# Tuning a minibinder against a Fido domain protein

A phenylalanine on a loop, beside helices rich in methionine and leucine, marks the binding site on this target, a Fido domain-containing protein from the Terrabacteria group.

Target sequence: MGAAHEPVQPYLILPHMVDLMKRYQESDEHIVLRLAKFHIEFEGIHPFINGNGRTGRLLVNLELMKAGYPPINIKFTYRINYYLAFDEYFVNHNLSAMTKLFSGYVNERLDIYLSMLSD

Starting design, a 67-residue helical minibinder: NKRKKFEENMKELLEILIKFLKDNFPEFDENDIKDMIAEDPAMFATILSALFPDVKKLVDEFVKSKQ

Structure prediction before any mutation:
């Protein structure tokens, strides 16, 4: 996704995906942090010929709902900050930009649901 | 033939994965999910088995039934 990372060779996609899934499952970090990292690494591996964006977003939302959160919308209106967060992770190994974006998406959805319940 | 048998196995696997997602996440549209999983049912089985123990059990039983 970001311009600074190298693509995964096709014959290594499955091993990289298995490793990613293991690291995700073994992590004891907060779910938002875990999913931000998972999302970046999933899109960086690019395991499908088509639909990596849709699939990556689906998987994030399955894990959020499993953890009791509403699904989020990764918005195109924040597109520049989204791609910068990929570069920050792959170049500087700093996840904070993507974690901040995902935290914002989650809080926005929670505010909507809490507003609906108070009515 | 061997190709037809492989295609039937992938369709079966697709249906197993769709049923799991439909039963556990009814808010997702089945047809949209079907199109995504159909791209590579085996890769989806690998991913979902890692995320959901119930899927791992279903996939293991499916694989065993084909031996």
């Amino acid at each position: 996704m970001g311009a600074a990372h190298e693509p995964v060779q096709p014959y290594l996609i499955l091993p990289h995906m298995v490793d990613l899934m293991k690291r995700y499952q073994e992590s004891d970090e907060h779910i938002v942090l875990r999913l931000a990292k998972f999302h970046i690494e999933f899109e960086g591996i690019h395991p499908f010929i088509n639909g990596n964006g849709r699939t990556g977003r689906l998987l994030v939302n399955l894990e959020l709902m499993k953890a009791g959160y509403p699904p989020i919308n990764i918005k195109f209106t924040y597109r520049i900050n989204y791609y910068l967060a990929f570069d920050e992770y792959f170049v500087n190994h700093n996840l904070s930009a993507m974690t901040k974006l995902f935290s914002g998406y989650v809080n926005e959805r929670l505010d909507i649901y809490l507003s609906m319940l108070s009515d | 033939n061997k190709r037809k048998k492989f295609e039937e196995n992938m369709k079966e696997l697709l249906e197993i994965l769709i049923k799991f997602l439909k039963d556990n996440f009814p808010e997702f549209d089945e047809n949209d999910i079907k199109d995504m999983i159909a791209e590579d049912p085996a890769m989806f089985a690998t991913i979902l088995s890692a995320l959901f123990p119930d899927v791992k059990k279903l996939v293991d039983e499916f694989v065993k039934s084909k031996q």

Every structure and binding effect here is computed, and none is measured. Each trial mutates the binder and is compared with the running best, initially the starting design.

## Trial 1

Problem: Binder Asp40 lies in a loop against target Phe48. What does aspartate 40 to leucine do?

Solution: It is predicted to destabilize the complex severely, and no reliable pose emerges. The short, charged side chain may help shape the loop in a way leucine cannot.

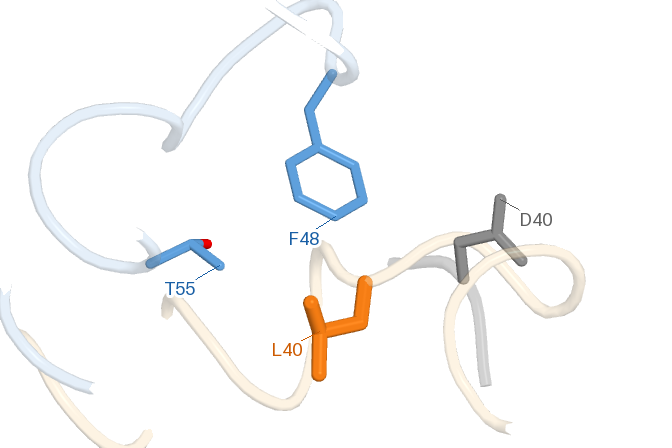
Aspartate 40 to leucine, with the old side chain gray, the new one orange, and target Phe48 and Thr55 blue. Here and below, any dashes link polar atoms that lie close in one sampled model; a bond that most other predictions lack is treated as absent in the text.

## Trial 2

Problem: Met43, on binder helix 3, touches target Leu14, Met17 and Phe48. How does methionine 43 to valine fare?

Solution: The variant ranks lower and cannot be placed with confidence. Valine is probably too short to span those three residues.

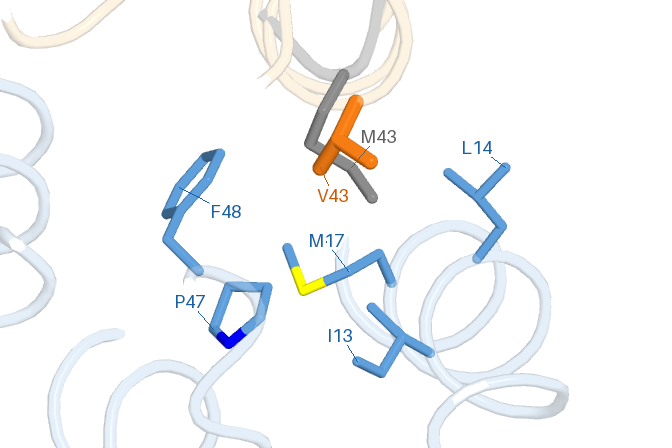
Methionine 43 to valine, with target Leu14, Met17 and Phe48.

## Trial 3

Problem: Ala50, on binder helix 3, touches target Met21, and its backbone hydrogen-bonds to target Gln25. What follows from alanine 50 to phenylalanine?

Solution: Binding is predicted to improve greatly, making this the running best. The backbone bond remains, and the ring meets target Val18, Met21, Lys22 and Gln25, probably covering surface that alanine leaves bare. Binder Glu39 also gains packing and a hydrogen bond with target Asn50.

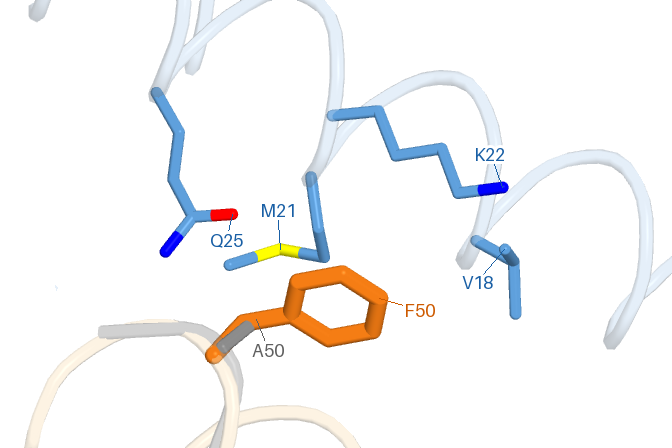
Alanine 50 to phenylalanine, with target Val18, Met21, Lys22 and Gln25.

## Trial 4

Problem: Binder Asp40 still rests against target Phe48. What about aspartate 40 to glutamate, which has the same charge?

Solution: The mutation is predicted to be very harmful. Glu40 keeps the contact, but binder Glu39 leaves target Phe48 while binder Met43 gains target Pro47. The extra length may disturb the loop, so charge alone seems insufficient.

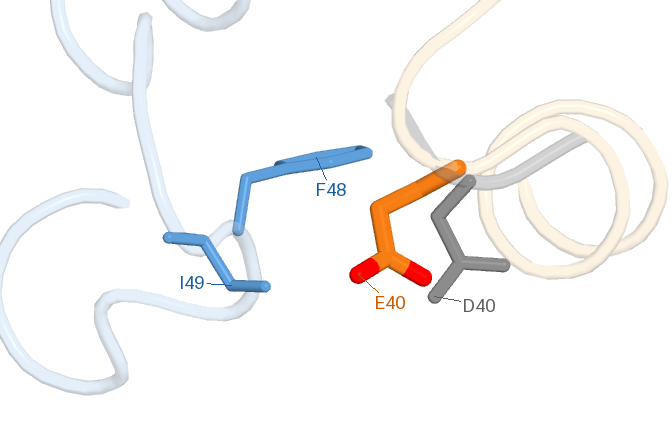
Aspartate 40 to glutamate, with target Phe48 and Ile49.

## Trial 5

Problem: Leu51, on binder helix 3, sits among target Met21, Tyr24 and Glu63, with a backbone hydrogen bond to target Lys66. How does leucine 51 to tyrosine rank?

Solution: It ranks far lower. Tyrosine keeps those contacts, touches target Leu59 and hydrogen-bonds to its backbone, so the contacts do not explain the drop. Crowding or burial of the hydroxyl may be responsible.

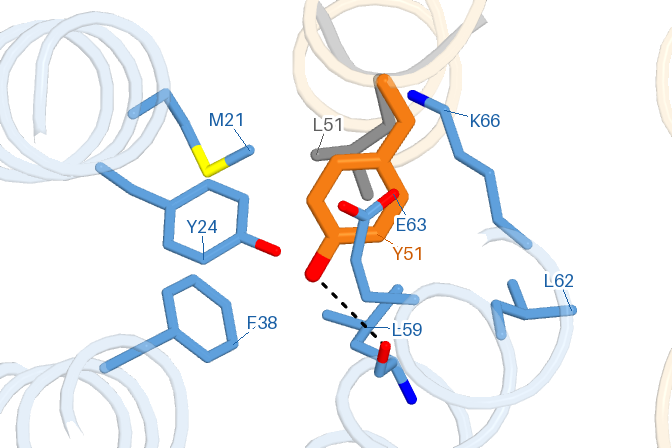
Leucine 51 to tyrosine, with target Met21, Tyr24, Leu59 and Glu63.

## Trial 6

Problem: Binder Met43 still spans target Leu14, Met17 and Phe48. What does methionine 43 to valine do now that the binder carries Phe50?

Solution: It is predicted to impair binding sharply. Valine reaches only target Phe48, suggesting that length matters. Binder Thr46 gains target Leu14, but binder Glu39 loses a hydrogen bond to target Asn50, and binder Ile47 leaves target Phe48.

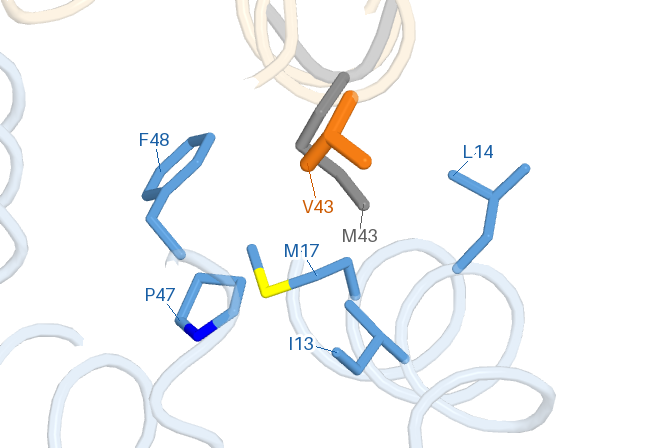
Methionine 43 to valine, with target Leu14, Met17 and Phe48.

## Trial 7

Problem: Phe28, in a binder loop, lies against target Leu58, Asn61, Leu62 and Met65. What comes of phenylalanine 28 to lysine?

Solution: Strong destabilization is predicted, with no dependable pose. A charged amine probably suits this largely hydrophobic patch poorly.

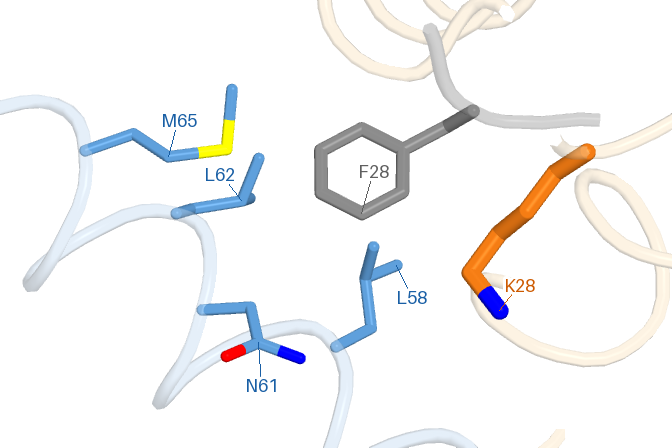
Phenylalanine 28 to lysine, laid onto the earlier design's pose, with target Leu58, Asn61, Leu62 and Met65.

## Trial 8

Problem: Binder Phe50 covers target Val18, Met21, Lys22 and Gln25. How does phenylalanine 50 to isoleucine compare?

Solution: The design ranks much lower. Only the target Met21 contact and the backbone bond to target Gln25 survive. Isoleucine is hydrophobic but apparently lacks the ring's reach.

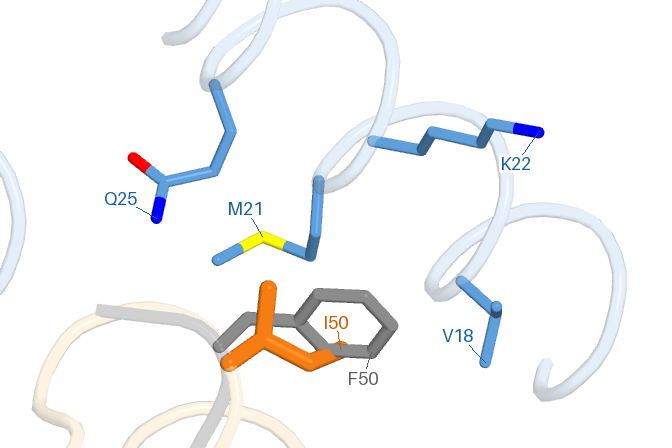
Phenylalanine 50 to isoleucine, with target Val18, Met21, Lys22 and Gln25.

## Trial 9

Problem: Binder Leu51 meets target Met21, Tyr24 and Glu63. What is the effect of leucine 51 to histidine?

Solution: It is predicted to be highly harmful, and the binder's placement becomes uncertain. As with tyrosine, a flat ring bearing polar atoms may fit poorly in leucine's space.

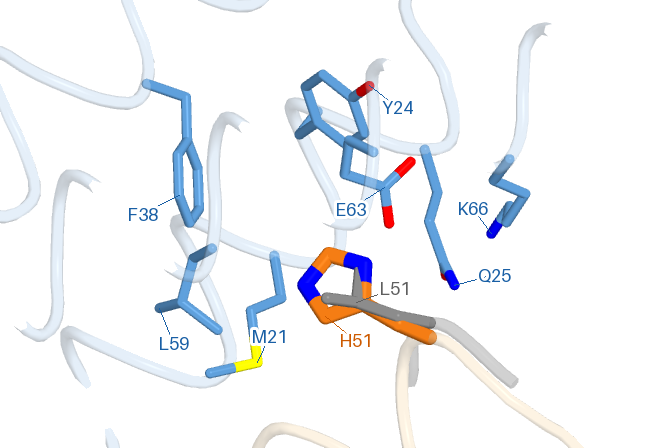
Leucine 51 to histidine, with target Met21, Tyr24 and Glu63.

## Trial 10

Problem: Thr46, on binder helix 3, grazes target Leu14 and Val18. What does threonine 46 to tyrosine bring?

Solution: The mutation is predicted to impair binding. Tyrosine settles against target Val18, but binder Met43 loses target Leu14. The larger side chain may gain its contact at a neighbor's expense.

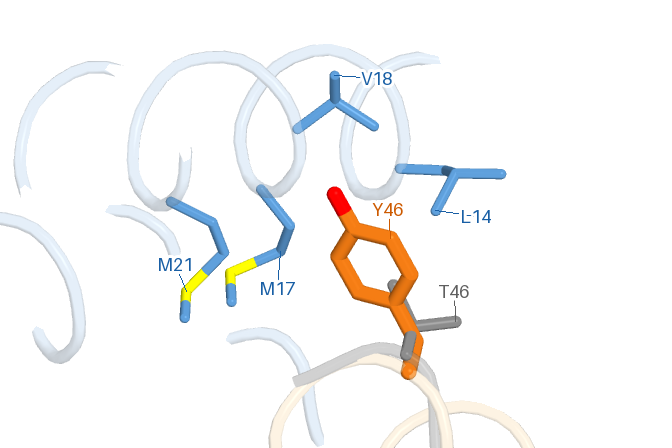
Threonine 46 to tyrosine, with target Leu14, Met17, Val18 and Met21.

## Trial 11

Problem: Binder Phe50 lies across target Val18, Met21, Lys22 and Gln25. Where does phenylalanine 50 to leucine rank?

Solution: It ranks far below the running best. Leucine keeps the backbone bond but packs against only target Val18 and Met21. Binder Glu39 loses packing with target Phe48 and Asn50, as does binder Met43 with target Met17. The broad ring may help seat the whole helix.

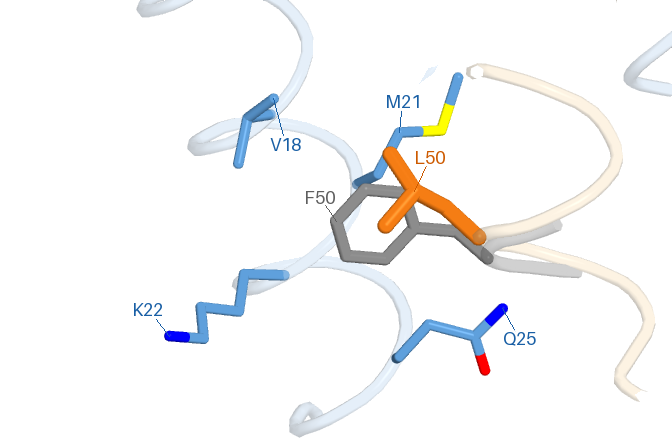
Phenylalanine 50 to leucine, with target Val18, Met21, Lys22 and Gln25.

## Trial 12

Problem: Met36, on binder helix 2, touches target Arg54, Thr55 and Leu58. How does methionine 36 to tyrosine fare?

Solution: It is predicted to destabilize the complex. Tyrosine meets target Asn50, Gly51 and Arg54. Among other shifts, binder Ile33 and Phe44 gain target Leu58, while binder Phe28 loses target Leu62 and Met65. A rigid ring may fit less easily here than flexible methionine.

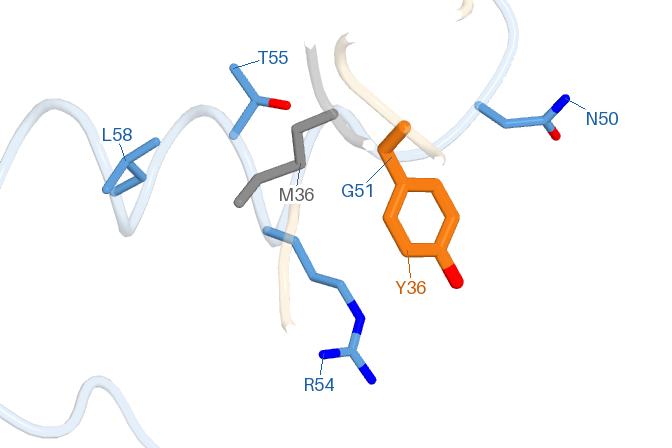
Methionine 36 to tyrosine, with target Asn50, Gly51, Arg54, Thr55 and Leu58.

## Trial 13

Problem: Binder Phe28 contacts target Leu58, Asn61, Leu62 and Met65. What comes of phenylalanine 28 to tyrosine?

Solution: The mutation is predicted to stabilize the complex and joins Phe50 in the running best. Tyrosine keeps only target Leu58 and Met65. Binder Ile33 gains target Leu58, and binder Glu27 loses target Met65. These contacts do not clearly explain the gain, though the hydroxyl may suit a partly exposed edge.

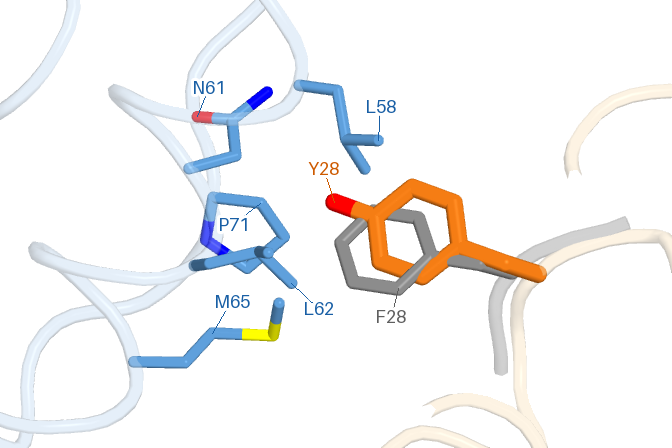
Phenylalanine 28 to tyrosine, with target Leu58, Asn61, Leu62 and Met65.

## Trial 14

Problem: Phe44, on binder helix 3, rests on target Phe48 and Thr55. What does phenylalanine 44 to methionine do?

Solution: The variant ranks lower. Methionine keeps both partners, and binder Tyr28 gains a hydrogen bond to target Asn61, but binder Ile33 leaves target Leu58. A rigid aromatic ring may fill this space better.

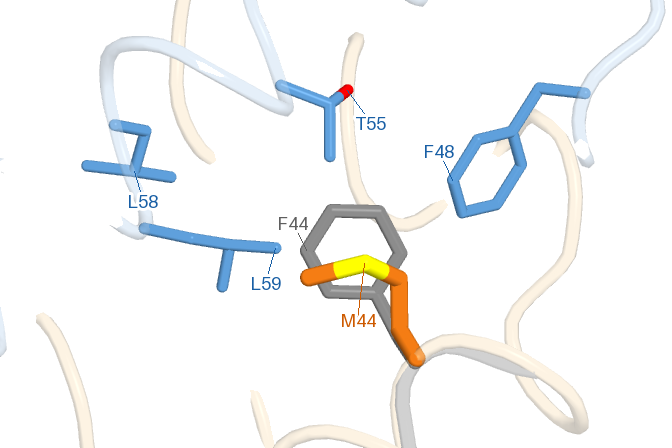
Phenylalanine 44 to methionine, with target Phe48, Thr55, Leu58 and Leu59.

## Trial 15

Problem: Glu39, on binder helix 2, touches target Phe48 and Asn50, hydrogen-bonding to the latter's backbone and side chain. What follows from glutamate 39 to isoleucine?

Solution: The mutation is predicted to be harmful. Isoleucine touches both residues, and binder Tyr28 gains target Leu62, but both hydrogen bonds disappear, which probably accounts for the loss.

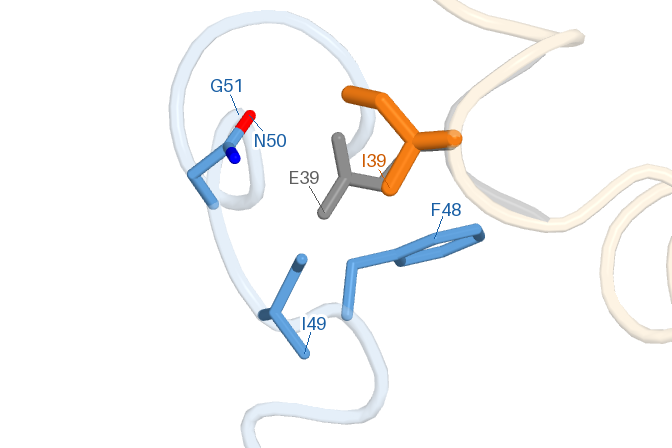
Glutamate 39 to isoleucine, with target Phe48 and Asn50.

## Trial 16

Problem: With Tyr28 in place, binder Met36 touches target Arg54 and Leu58. How does methionine 36 to tyrosine fare in this setting?

Solution: It is predicted to impair binding severely. Both contacts persist and binder Tyr28 gains a hydrogen bond to target Asn61, while binder Glu39 leaves target Phe48. The ring may again fit awkwardly, though the contacts hardly explain so large a drop.

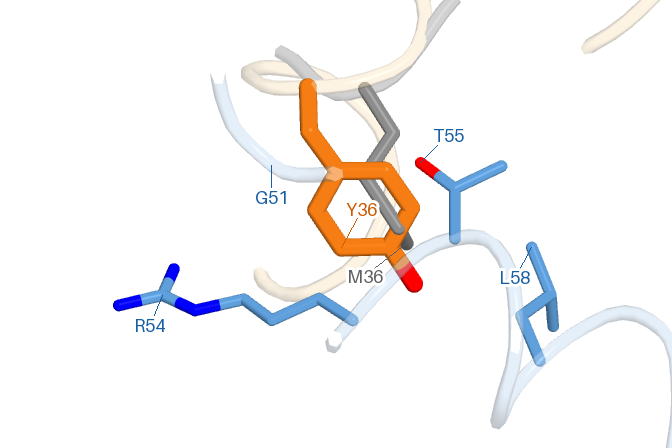
Methionine 36 to tyrosine, with target Gly51, Arg54, Thr55 and Leu58.

## What this target wants

The best design carries alanine 50 to phenylalanine and phenylalanine 28 to tyrosine. It ranks far higher than the start, and its interface is predicted with confidence.

Final sequence: NKRKKFEENMKELLEILIKFLKDNFPEYDENDIKDMIAEDPAMFATILSFLFPDVKKLVDEFVKSKQ

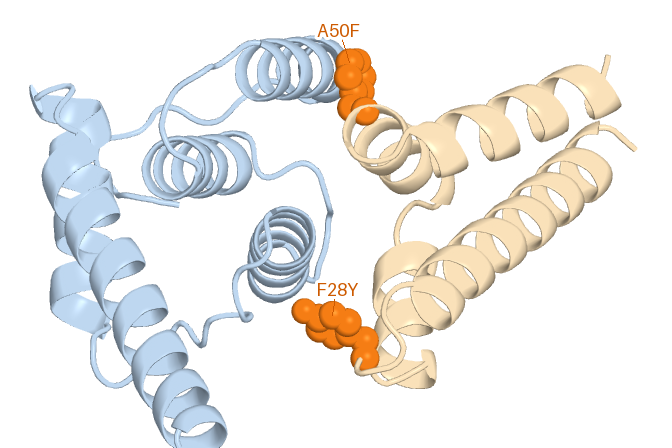
The final complex, with the target pale blue, the binder pale orange and the mutated side chains as orange spheres.

The predictions favor a hydrophobic face on binder helix 3. A broad ring at position 50 gives the largest gain, lying against target Met21 and Lys22 in the final design. A long methionine at 43 links target Leu14, Met17 and Phe48, a phenylalanine at 44 meets target Phe48 and Thr55, and a leucine at 51 fits beside target Met21 and Tyr24. Binder Phe25, Ile33, Ile47 and Phe52 also line the interface, but their alternatives are untested.

Elsewhere on the binder, the predictions favor tyrosine at 28 against target Leu58 and Met65, flexible methionine at 36, glutamate at 39 to hydrogen-bond with target Asn50, and short aspartate at 40.

They argue against smaller side chains at 43 and 50, lysine at 28, tyrosine at 36 or 46, methionine at 44, polar rings at 51, glutamate at 40, and hydrophobic replacements at 39 or 40. An added contact alone does not ensure a higher rank, so judge each mutation by its fit and its effect on neighbors too.